# Antibody Fv variants against a Pseudoalteromonas sulfurtransferase

The starting design was an antibody Fv set against a sulfurtransferase from Pseudoalteromonas. All structures and binding effects described here were predicted, and none was measured.

Target: MKIEVSQYFAMKLACETDCADVYQSMLTGQQDFVLIDVRSNEAYAKSHALGAVNIPTLQISELTMAQYSKAMPIVVYCWGPGCNGATKAAYKLAQMGYQVKEMVGGIHYWEDFERYPVNRRVSQAQN

Starting design: VH: QVQLVESGGGVVRPGRSLRLSCAASGFTFSDHSMNWVRQAPGKGLEWVAYINQHGQIEYYRDSVKGRFTISRDDSKNTLYLQMNSLRTEDTAVYYCARNDRVKDSSGNTVKVMDVWGLGTTVTVSS VL: DIVMTQSPLSLSVTPGEPASISCRSSQSLLYRKGLKLLDWYLQKPGHSPQLLIYLASNRASGVPDRFSGSGSGTEYTLKISRVEAEDVGVYYCMQHILLPGTFGQGTKLEIK

Predicted structure:
């Protein structure tokens, strides 16, 4: 099947979002999507984008997604450009019938380049 | 015609609860995110809470967070505000407001409160 | 919270004359791609608020063309080219660029 180059890039623009758009939507209180960190639970606990929930790619299933209607838009991210984990998660979610986009740049771009807020789980020192 | 009608207001003592309802008609309720906005006697408007069209994303002003819960029942075309641990500063007329999606010249979509209800009065006093 | 400051807070206008209401924000309301997340509402006496102008300059459905909005950044203006008796009420600007969305104090418009 032949795909025109312009169609490919139009679909890429439709299936992706960036960190600035995600962050700005949070600031306005107009966010209509759930942001999912698809990295391991350990990576998420250490640091994750503001407002993100964690569902590792291998754990994505009808059961783990049951709390979200199929009409709920989903945005996924992973580590960043050297990692295809978010693309794999997006494909899996799309096959399940969700509207999904990938946040380009992942947590590396979000935290290290843009310096956008993150949440962390901090171990308490033993007293 | 598009209409929103609030009910459930009343006079209560501090610490009590009330549940407000907003009955929607004349449009597809499930396509719209919704807000609660209040107006204290003789004062201006104050946004209270937001719920998206799917009922899964909620936002609250800080002063009501943990006390108020917004919810919706699309089968009944009804928006709710559960108000617990009421305080005298919660005294106001409460409006529900429908968001409509609007586009700029570049096709970006944002939401505006295009239709407001009639309001229901909540009075919290000792 | 973004503070919205309206001026004047009260306005008395002879019918047929123009009116102008200012709204200033404590932070820019300019969103990506040039959107201006500032809306105007009118609350007529004894009524609930109604949307007049959205995104700084767009008239809502059914709003007469004598109403216009302009502005950018932190400064916004609502103009009424010729005030009519039905325009009496309290005018509010509202920002929704940053949660929580906030309203100005209101400007009461009366007929002289």
């Amino acid at each position: 099947m032949k795909i025109e180059v312009s169609q490919y890039f139009a679909m890429k623009l439709a299936c992706e979002t960036d960190c600035a758009d995600v962050y700005q939507s949070m600031l306005t209180g107009q966010q209509d999507f759930v942001l999912i960190d698809v990295r391991s639970n350990e990576a998420y606990a250490k640091s994750h984008a503001l407002g993100a929930v964690n569902i590792p790619t291998l754990q994505i299933s009808e059961l783990t997604m049951a709390q979200y209607s199929k009409a709920m838009p989903i945005v996924v991210y992973c580590w960043g450009p050297g990692c295809n984990g978010a693309t794999k998660a997006a494909y899996k979610l799309a096959q399940m019938g969700y509207q999904v986009k990938e946040m380009v740049g992942g947590i590396h771009y979000w935290e290290d380049f843009e310096r956008y807020p993150v949440n962390r789980r901090v171990s308490q020192a033993q007293n | 015609q598009v209409q929103l009608v609030e009910s459930g207001g009343g006079v209560v003592r501090p610490g009590r609860s009330l549940r407000l309802s907003c009955a929607a008609s004349g449009f597809t309720f499930s396509d719209h995110s919704m807000n609660w906005v209040r107006q204290a006697p003789g004062k201006g408007l104050e946004w209270v809470a937001y719920i998206n069209q799917h009922g899964q994303i909620e936002y609250y002003r800080d002063s009501v967070k943990g006390r108020f819960t917004i919810s919706r029942d699309d089968s009944k075309n009804t928006l709710y505000l559960q108000m617990n641990s009421l305080r005298t500063e919660d005294t106001a007329v409460y409006y529900c407001a429908r968001n409509d999606r609007v586009k700029d010249s570049s096709g970006n979509t944002v939401k505006v409160m295009d239709v407001w209800g009639l309001g229901t009065t909540v009075t919290v006093s000792s | 919270d973004i503070v919205m400051t309206q001026s004047p807070l009260s306005l008395s206008v002879t019918p047929g004359e123009p009116a102008s209401i200012s709204c200033r924000s404590s932070q820019s309301l300019l969103y990506r791609k040039g959107l201006k997340l500032l809306d105007w509402y009118l609350q007529k006496p004894g009524h609930s608020p109604q949307l007049l102008i959205y995104l700084a300059s767009n008239r809502a459905s059914g709003v007469p063309d004598r109403f216009s909005g302009s502005g950018s950044g932190t400064e916004y203006t609502l103009k009424i080219s010729r005030v009519e008796a039905e325009d009496v009420g309290v005018y509010y600007c509202m920002q929704h660029i940053l949660l929580p969305g906030t309203f100005g104090q209101g400007t009461k418009l009366e007929i002289k």

Binder residues are marked HC (heavy chain) or LC (light chain), and unmarked residues belong to the target. Numbering is sequential along each chain and follows no antibody scheme.

In CDR-H2, HC H54 hydrogen-bonded to the backbone of A71, HC Q56 lay against M72, HC I57 covered D32, F33 and M72, and HC Y59 rested on G29. From CDR-H3, HC R101 and HC K111 formed salt bridges with D32. In CDR-L1, LC Y31 lay across Q24 and T28, while LC R32 paired with D18 and D21. CDR-L3 held L27 through LC L98 and LC L99, and LC H96 hydrogen-bonded to Q30. Each mutant was compared with its parent, the best design up to that point.

## LC Y31→Q and LC H96→R

Together, LC Y31→Q and LC H96→R were predicted to impair binding. They removed the ring against Q24 and T28 and the histidine bonded to Q30. The mutant could not be placed reliably, so its contacts remained unknown.

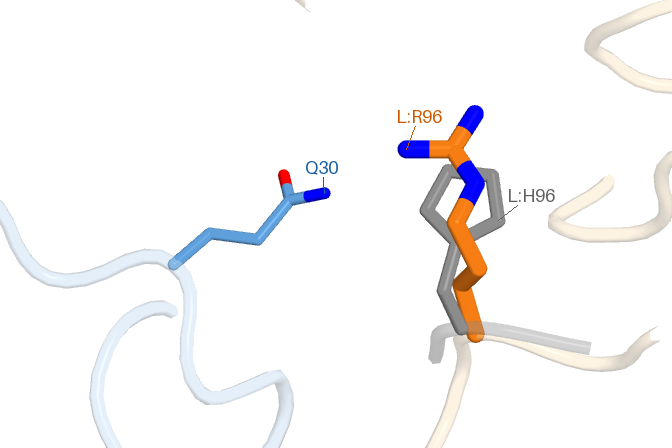
LC H96→R near target Q30, overlaid on the parent's pose, with the old side chain gray, the new one orange and target residues blue. Only one of the repeated predictions is pictured each time, with dashes for its possible hydrogen bonds; the text follows the consensus of the predictions, so the two can differ.

## HC H54→F

With HC H54→F, the modelled interface improved greatly. The histidine's bond to A71 gave way to phenylalanine packing against F33, V34 and M72, a nonpolar patch that probably suited a hydrophobic ring. The Fv also moved, bringing HC Y59 onto M26, LC Y31 onto Q30 and LC L99 onto T28. This mutant became the parent.

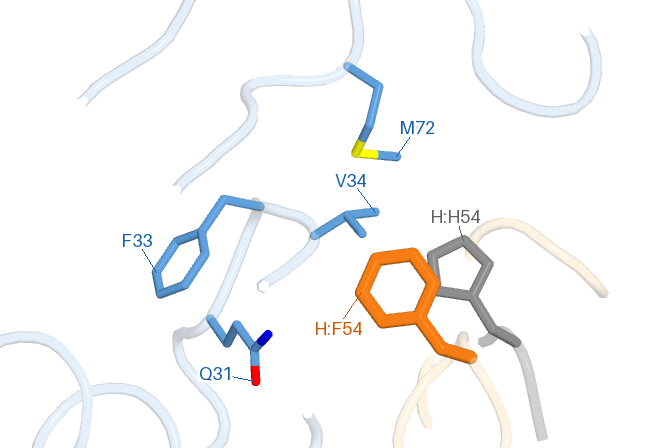
HC H54→F among target Q31, F33, V34 and M72, with the old binder overlaid on the new pose.

## HC K111→Y and LC Y31→R

Predicted binding was much weaker with HC K111→Y and LC Y31→R. The lysine had made backbone-mediated hydrogen bonds with Q30 and Q31, and the LC tyrosine had covered Q24, T28 and Q30. No dependable arrangement emerged, and neither edit could be blamed separately.

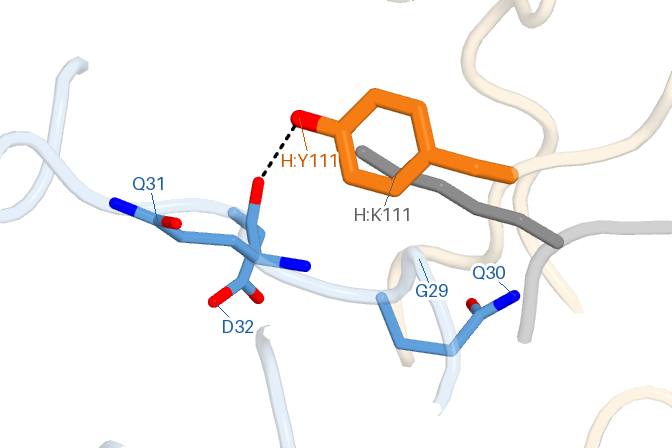
HC K111→Y beside target G29, Q30, Q31 and D32.

## HC R101→K

HC R101→K left predicted binding essentially unchanged. In this parent the arginine only grazed D32, and lysine found no lasting partner, suggesting that little depended on this contact. The parent was retained.

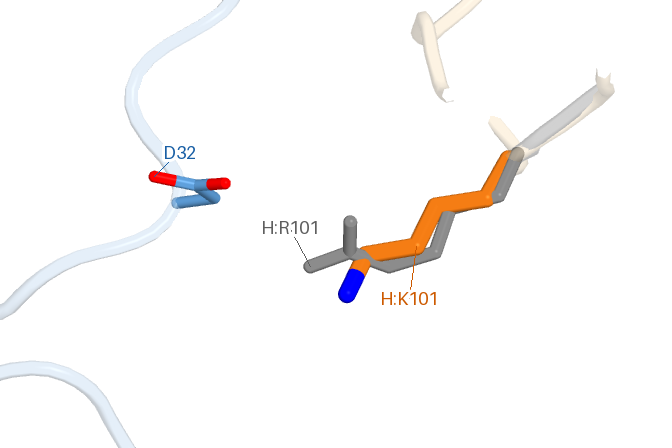
HC R101→K near target D32.

## HC F54→V

The HC F54→V mutant underperformed badly in silico and had no reliable placement. Valine is nonpolar, but it was probably too short to span F33, V34 and M72 as the ring had.

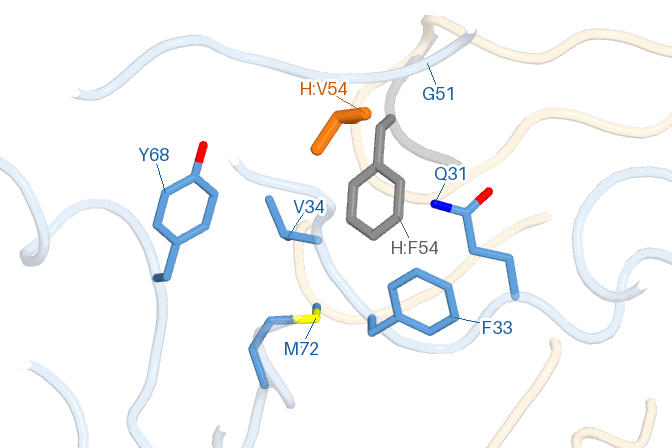
HC F54→V with target Q31, F33, V34, G51, Y68 and M72.

## HC R101→K and LC H96→V

Combining HC R101→K with LC H96→V made the modelled interface deteriorate sharply. The lysine, like the arginine, skimmed D32. The histidine had lightly touched T28 and Q30, whereas valine only brushed T28. Since the HC edit was neutral alone, suspicion fell on the LC edit or the pairing, although such faint contacts did not explain the size of the loss.

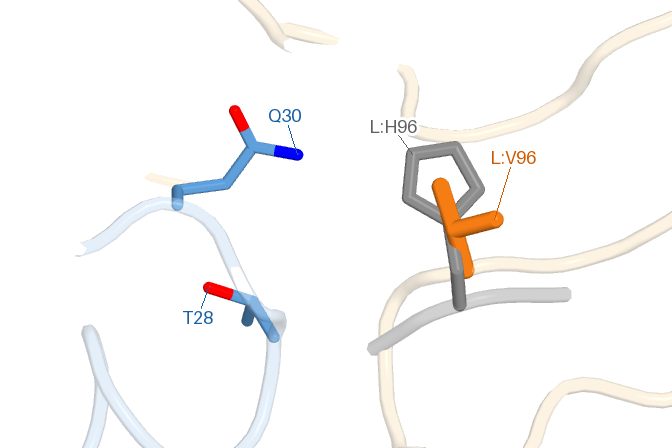
LC H96→V near target T28 and Q30.

## HC F54→Y

HC F54→Y was predicted to impair binding. Tyrosine kept the contact with V34 but lost F33 and M72. Its added hydroxyl needs room and a polar partner, and this patch may have accommodated it poorly.

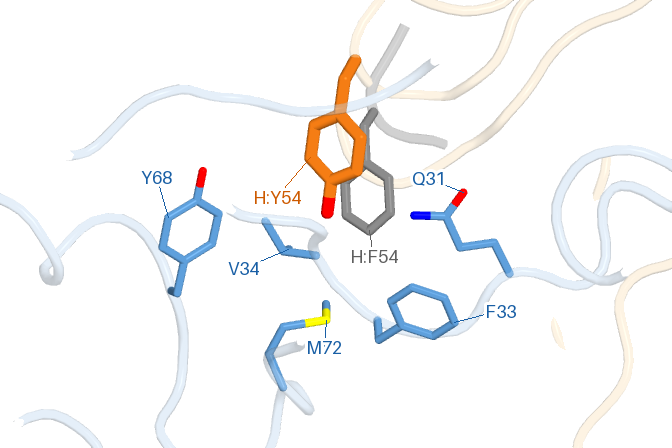
HC F54→Y among target Q31, F33, V34, Y68 and M72.

## HC Q56→H

The HC Q56→H mutant performed about as well as the parent in silico and was not kept. Glutamine had lain against G51 and V53. Histidine stayed on G51 and hydrogen-bonded to its backbone but gave up V53, perhaps an even exchange.

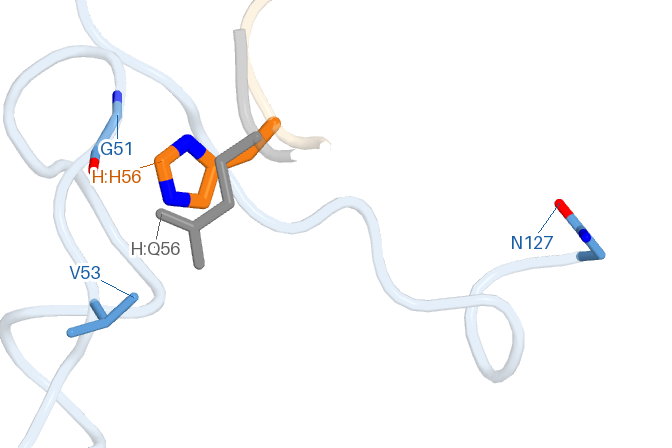
HC Q56→H with target G51, V53 and N127.

## LC R32→L and LC L99→W

Predicted binding became far weaker with LC R32→L and LC L99→W. Contact between LC position 32 and D21 stayed marginal. Tryptophan still met L27 but lost the original leucine's backbone-to-backbone hydrogen bond there and its packing against T28, and LC L98 also left L27. The bulky indole may have displaced CDR-L3, though it was not tested alone. New CDR-H3 contacts with Q30 and D32 did not compensate.

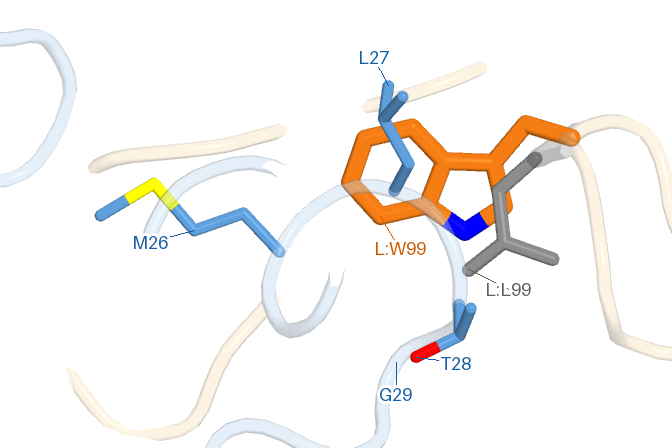
LC L99→W beside target M26, L27, T28 and G29.

## HC F54→Y and LC Y31→R

The mutant carrying HC F54→Y and LC Y31→R greatly underperformed in silico. The Fv settled differently, with the new tyrosine bonded to the backbone of A71 and lying against A71, M72 and P73. Arginine retained only Q24. HC I57 moved from M26 and G51 to Q31, D32 and F33, and HC Y59 lost its bond to M26. This partial return to the starting arrangement may have accounted for the loss.

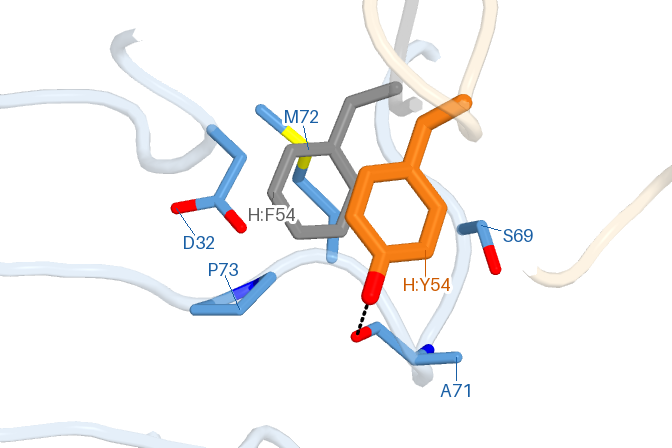
HC F54→Y near target D32, S69, A71, M72 and P73, with the old binder overlaid on the new pose.

## LC R32→K

LC R32→K made no appreciable difference to predicted binding, and the parent stayed. The arginine had only just reached D21, so probably little was lost when lysine kept the charge without a persistent contact.

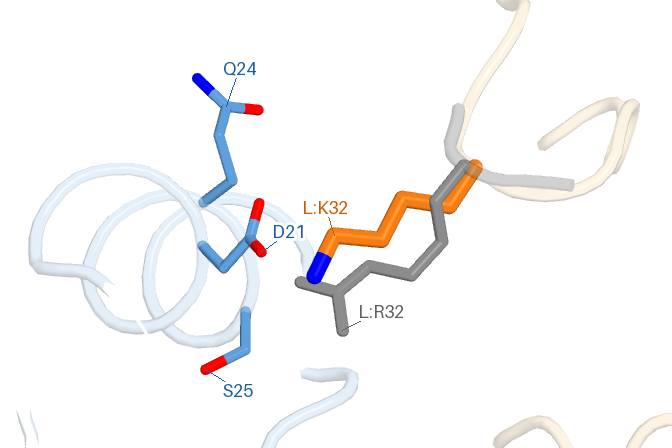
LC R32→K near target D21, Q24 and S25.

## LC Y31→Q

On its own, LC Y31→Q was predicted to impair binding severely. Glutamine kept Q24 but lost T28 and Q30, suggesting that the ring's broad surface mattered in this parent. LC R32 gained a salt bridge to D18 and a backbone hydrogen bond to Q24, which did not make up the difference.

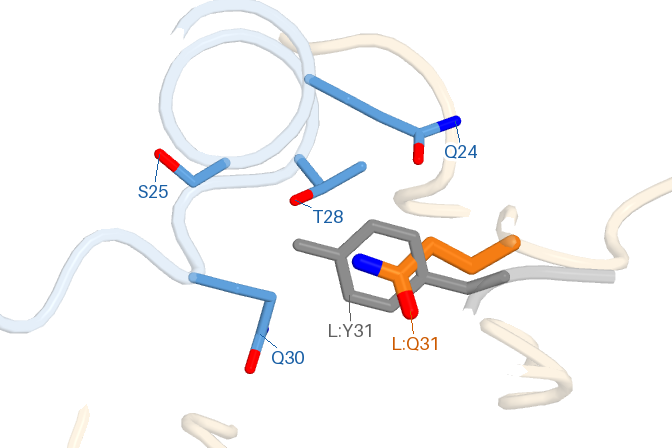
LC Y31→Q with target Q24, S25, T28 and Q30.

## HC S33→N and LC Y31→D

Predicted binding was stronger with HC S33→N and LC Y31→D, and both edits were carried forward. In CDR-H1, where serine had lacked a regular partner, asparagine hydrogen-bonded to the backbone of G29. Aspartate gave up the tyrosine's packing and merely grazed Q24. Meanwhile LC R32 gained a salt bridge to D18 and contact with A20, HC Y59 reached L27, and HC F54 lost F33. The new contacts apparently outweighed the lost ones, but neither edit was isolated.

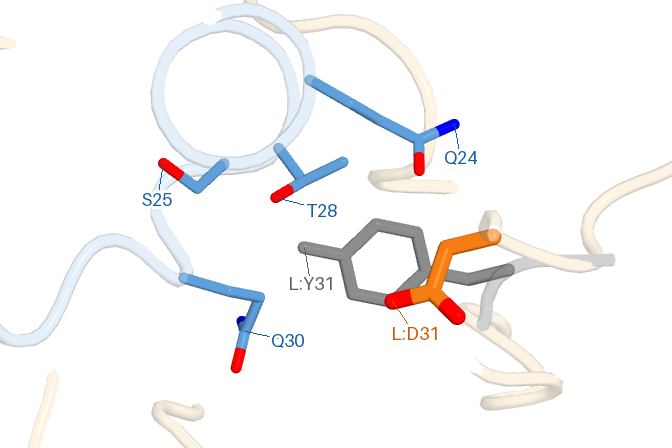
LC Y31→D with target Q24, S25, T28 and Q30.

## HC N33→Y and LC I97→Q

The modelled interface deteriorated greatly with HC N33→Y and LC I97→Q. The edits removed the amide bonded to G29 and a CDR-L3 isoleucine at the fringe of Q24, L27 and T28. Tyrosine may have crowded the G29 loop, but without a trustworthy pose the cause stayed uncertain.

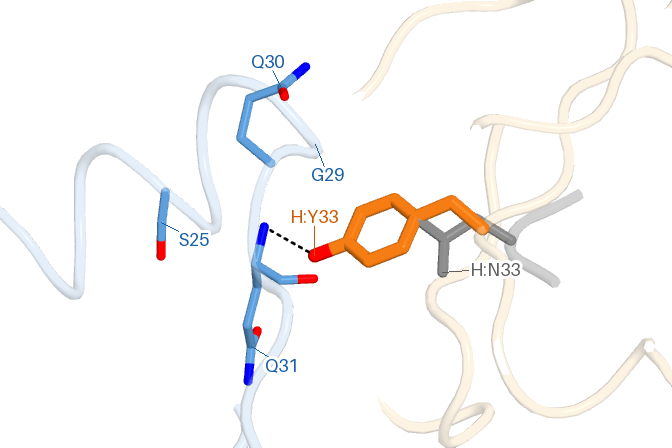
HC N33→Y near target S25, G29, Q30 and Q31.

## HC Y59→I and LC R32→Y

HC Y59→I with LC R32→Y gave much weaker predicted binding. The HC tyrosine had bonded to the backbone of M26 and covered M26 and L27, whereas isoleucine scarcely reached M26. The new LC tyrosine still met D21 and Q24 but, being uncharged, could not replace the salt bridges to D18 and D21. Either loss could have contributed.

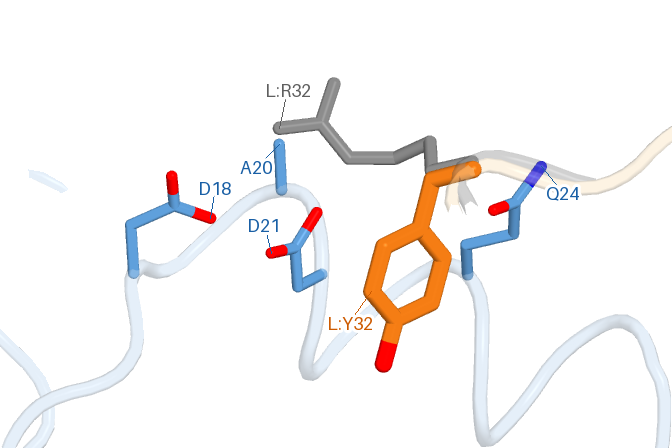
LC R32→Y beside target D18, A20, D21 and Q24.

## HC Y50→N

The HC Y50→N mutant underperformed in silico. This CDR-H2 tyrosine had rested on G29, where the absence of a side chain lets a ring approach the backbone. Asparagine made no lasting contact and was probably too short.

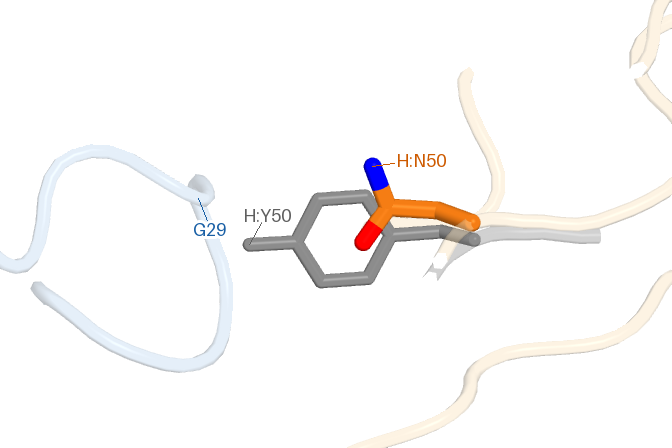
HC Y50→N near target G29.

## HC Q56→T

HC Q56→T was predicted to improve binding and was kept. Threonine preserved glutamine's contact with G51 and added a hydrogen bond to its backbone, while HC F54 regained F33. Histidine had also bonded to G51, without benefit in an earlier parent, so threonine's compact shape or the restored packing may have mattered too.

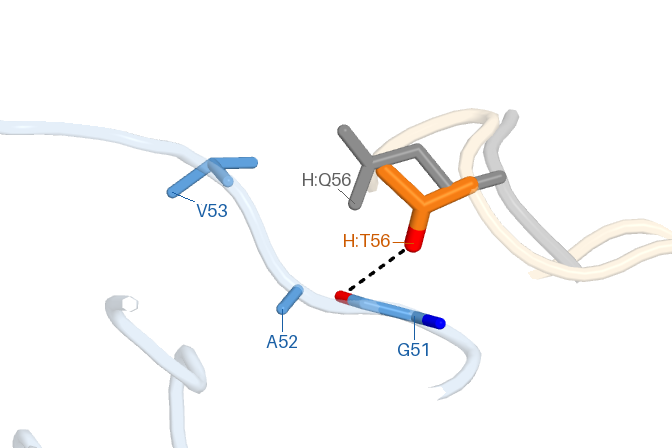
HC Q56→T beside target G51, A52 and V53.

## The resulting design and the target's preferences

The best design combined HC S33→N, HC H54→F, HC Q56→T and LC Y31→D. It far outperformed the start in silico, and its interface was modelled with confidence.

Final design: VH: QVQLVESGGGVVRPGRSLRLSCAASGFTFSDHNMNWVRQAPGKGLEWVAYINQFGTIEYYRDSVKGRFTISRDDSKNTLYLQMNSLRTEDTAVYYCARNDRVKDSSGNTVKVMDVWGLGTTVTVSS VL: DIVMTQSPLSLSVTPGEPASISCRSSQSLLDRKGLKLLDWYLQKPGHSPQLLIYLASNRASGVPDRFSGSGSGTEYTLKISRVEAEDVGVYYCMQHILLPGTFGQGTKLEIK

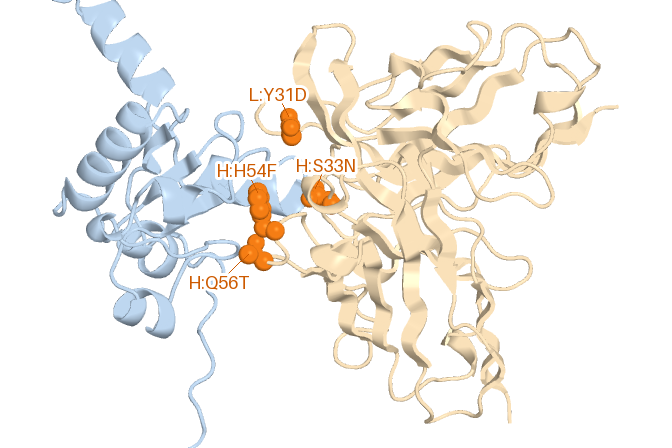
The final complex, with the target pale blue, the binder pale orange and side chains that differ from the start as orange spheres.

The predictions favored phenylalanine at HC 54 against F33, V34 and M72, with hydrophobic support from HC I57 on M26, L50 and G51 and from LC L98 and LC L99 on L27. They also favored hydrogen bonds to the target's backbone, from HC N33 to G29, HC T56 to G51, HC Y59 to M26, HC K111 to Q31 and LC L99 to L27. A ring at HC 50 suited G29, and the positive charge of LC R32 complemented D18 and D21 in the later designs. HC N33 and LC D31 were supported only as a pair.

The predictions disfavored histidine, valine or tyrosine at HC 54, asparagine at HC 50 and glutamine at LC 31. Large rings at HC 33, HC 111, LC 32 or LC 99, isoleucine at HC 59, arginine at LC 31 and replacements of LC H96 or LC I97 appeared only in underperforming double mutants, so the case for avoiding each was less certain.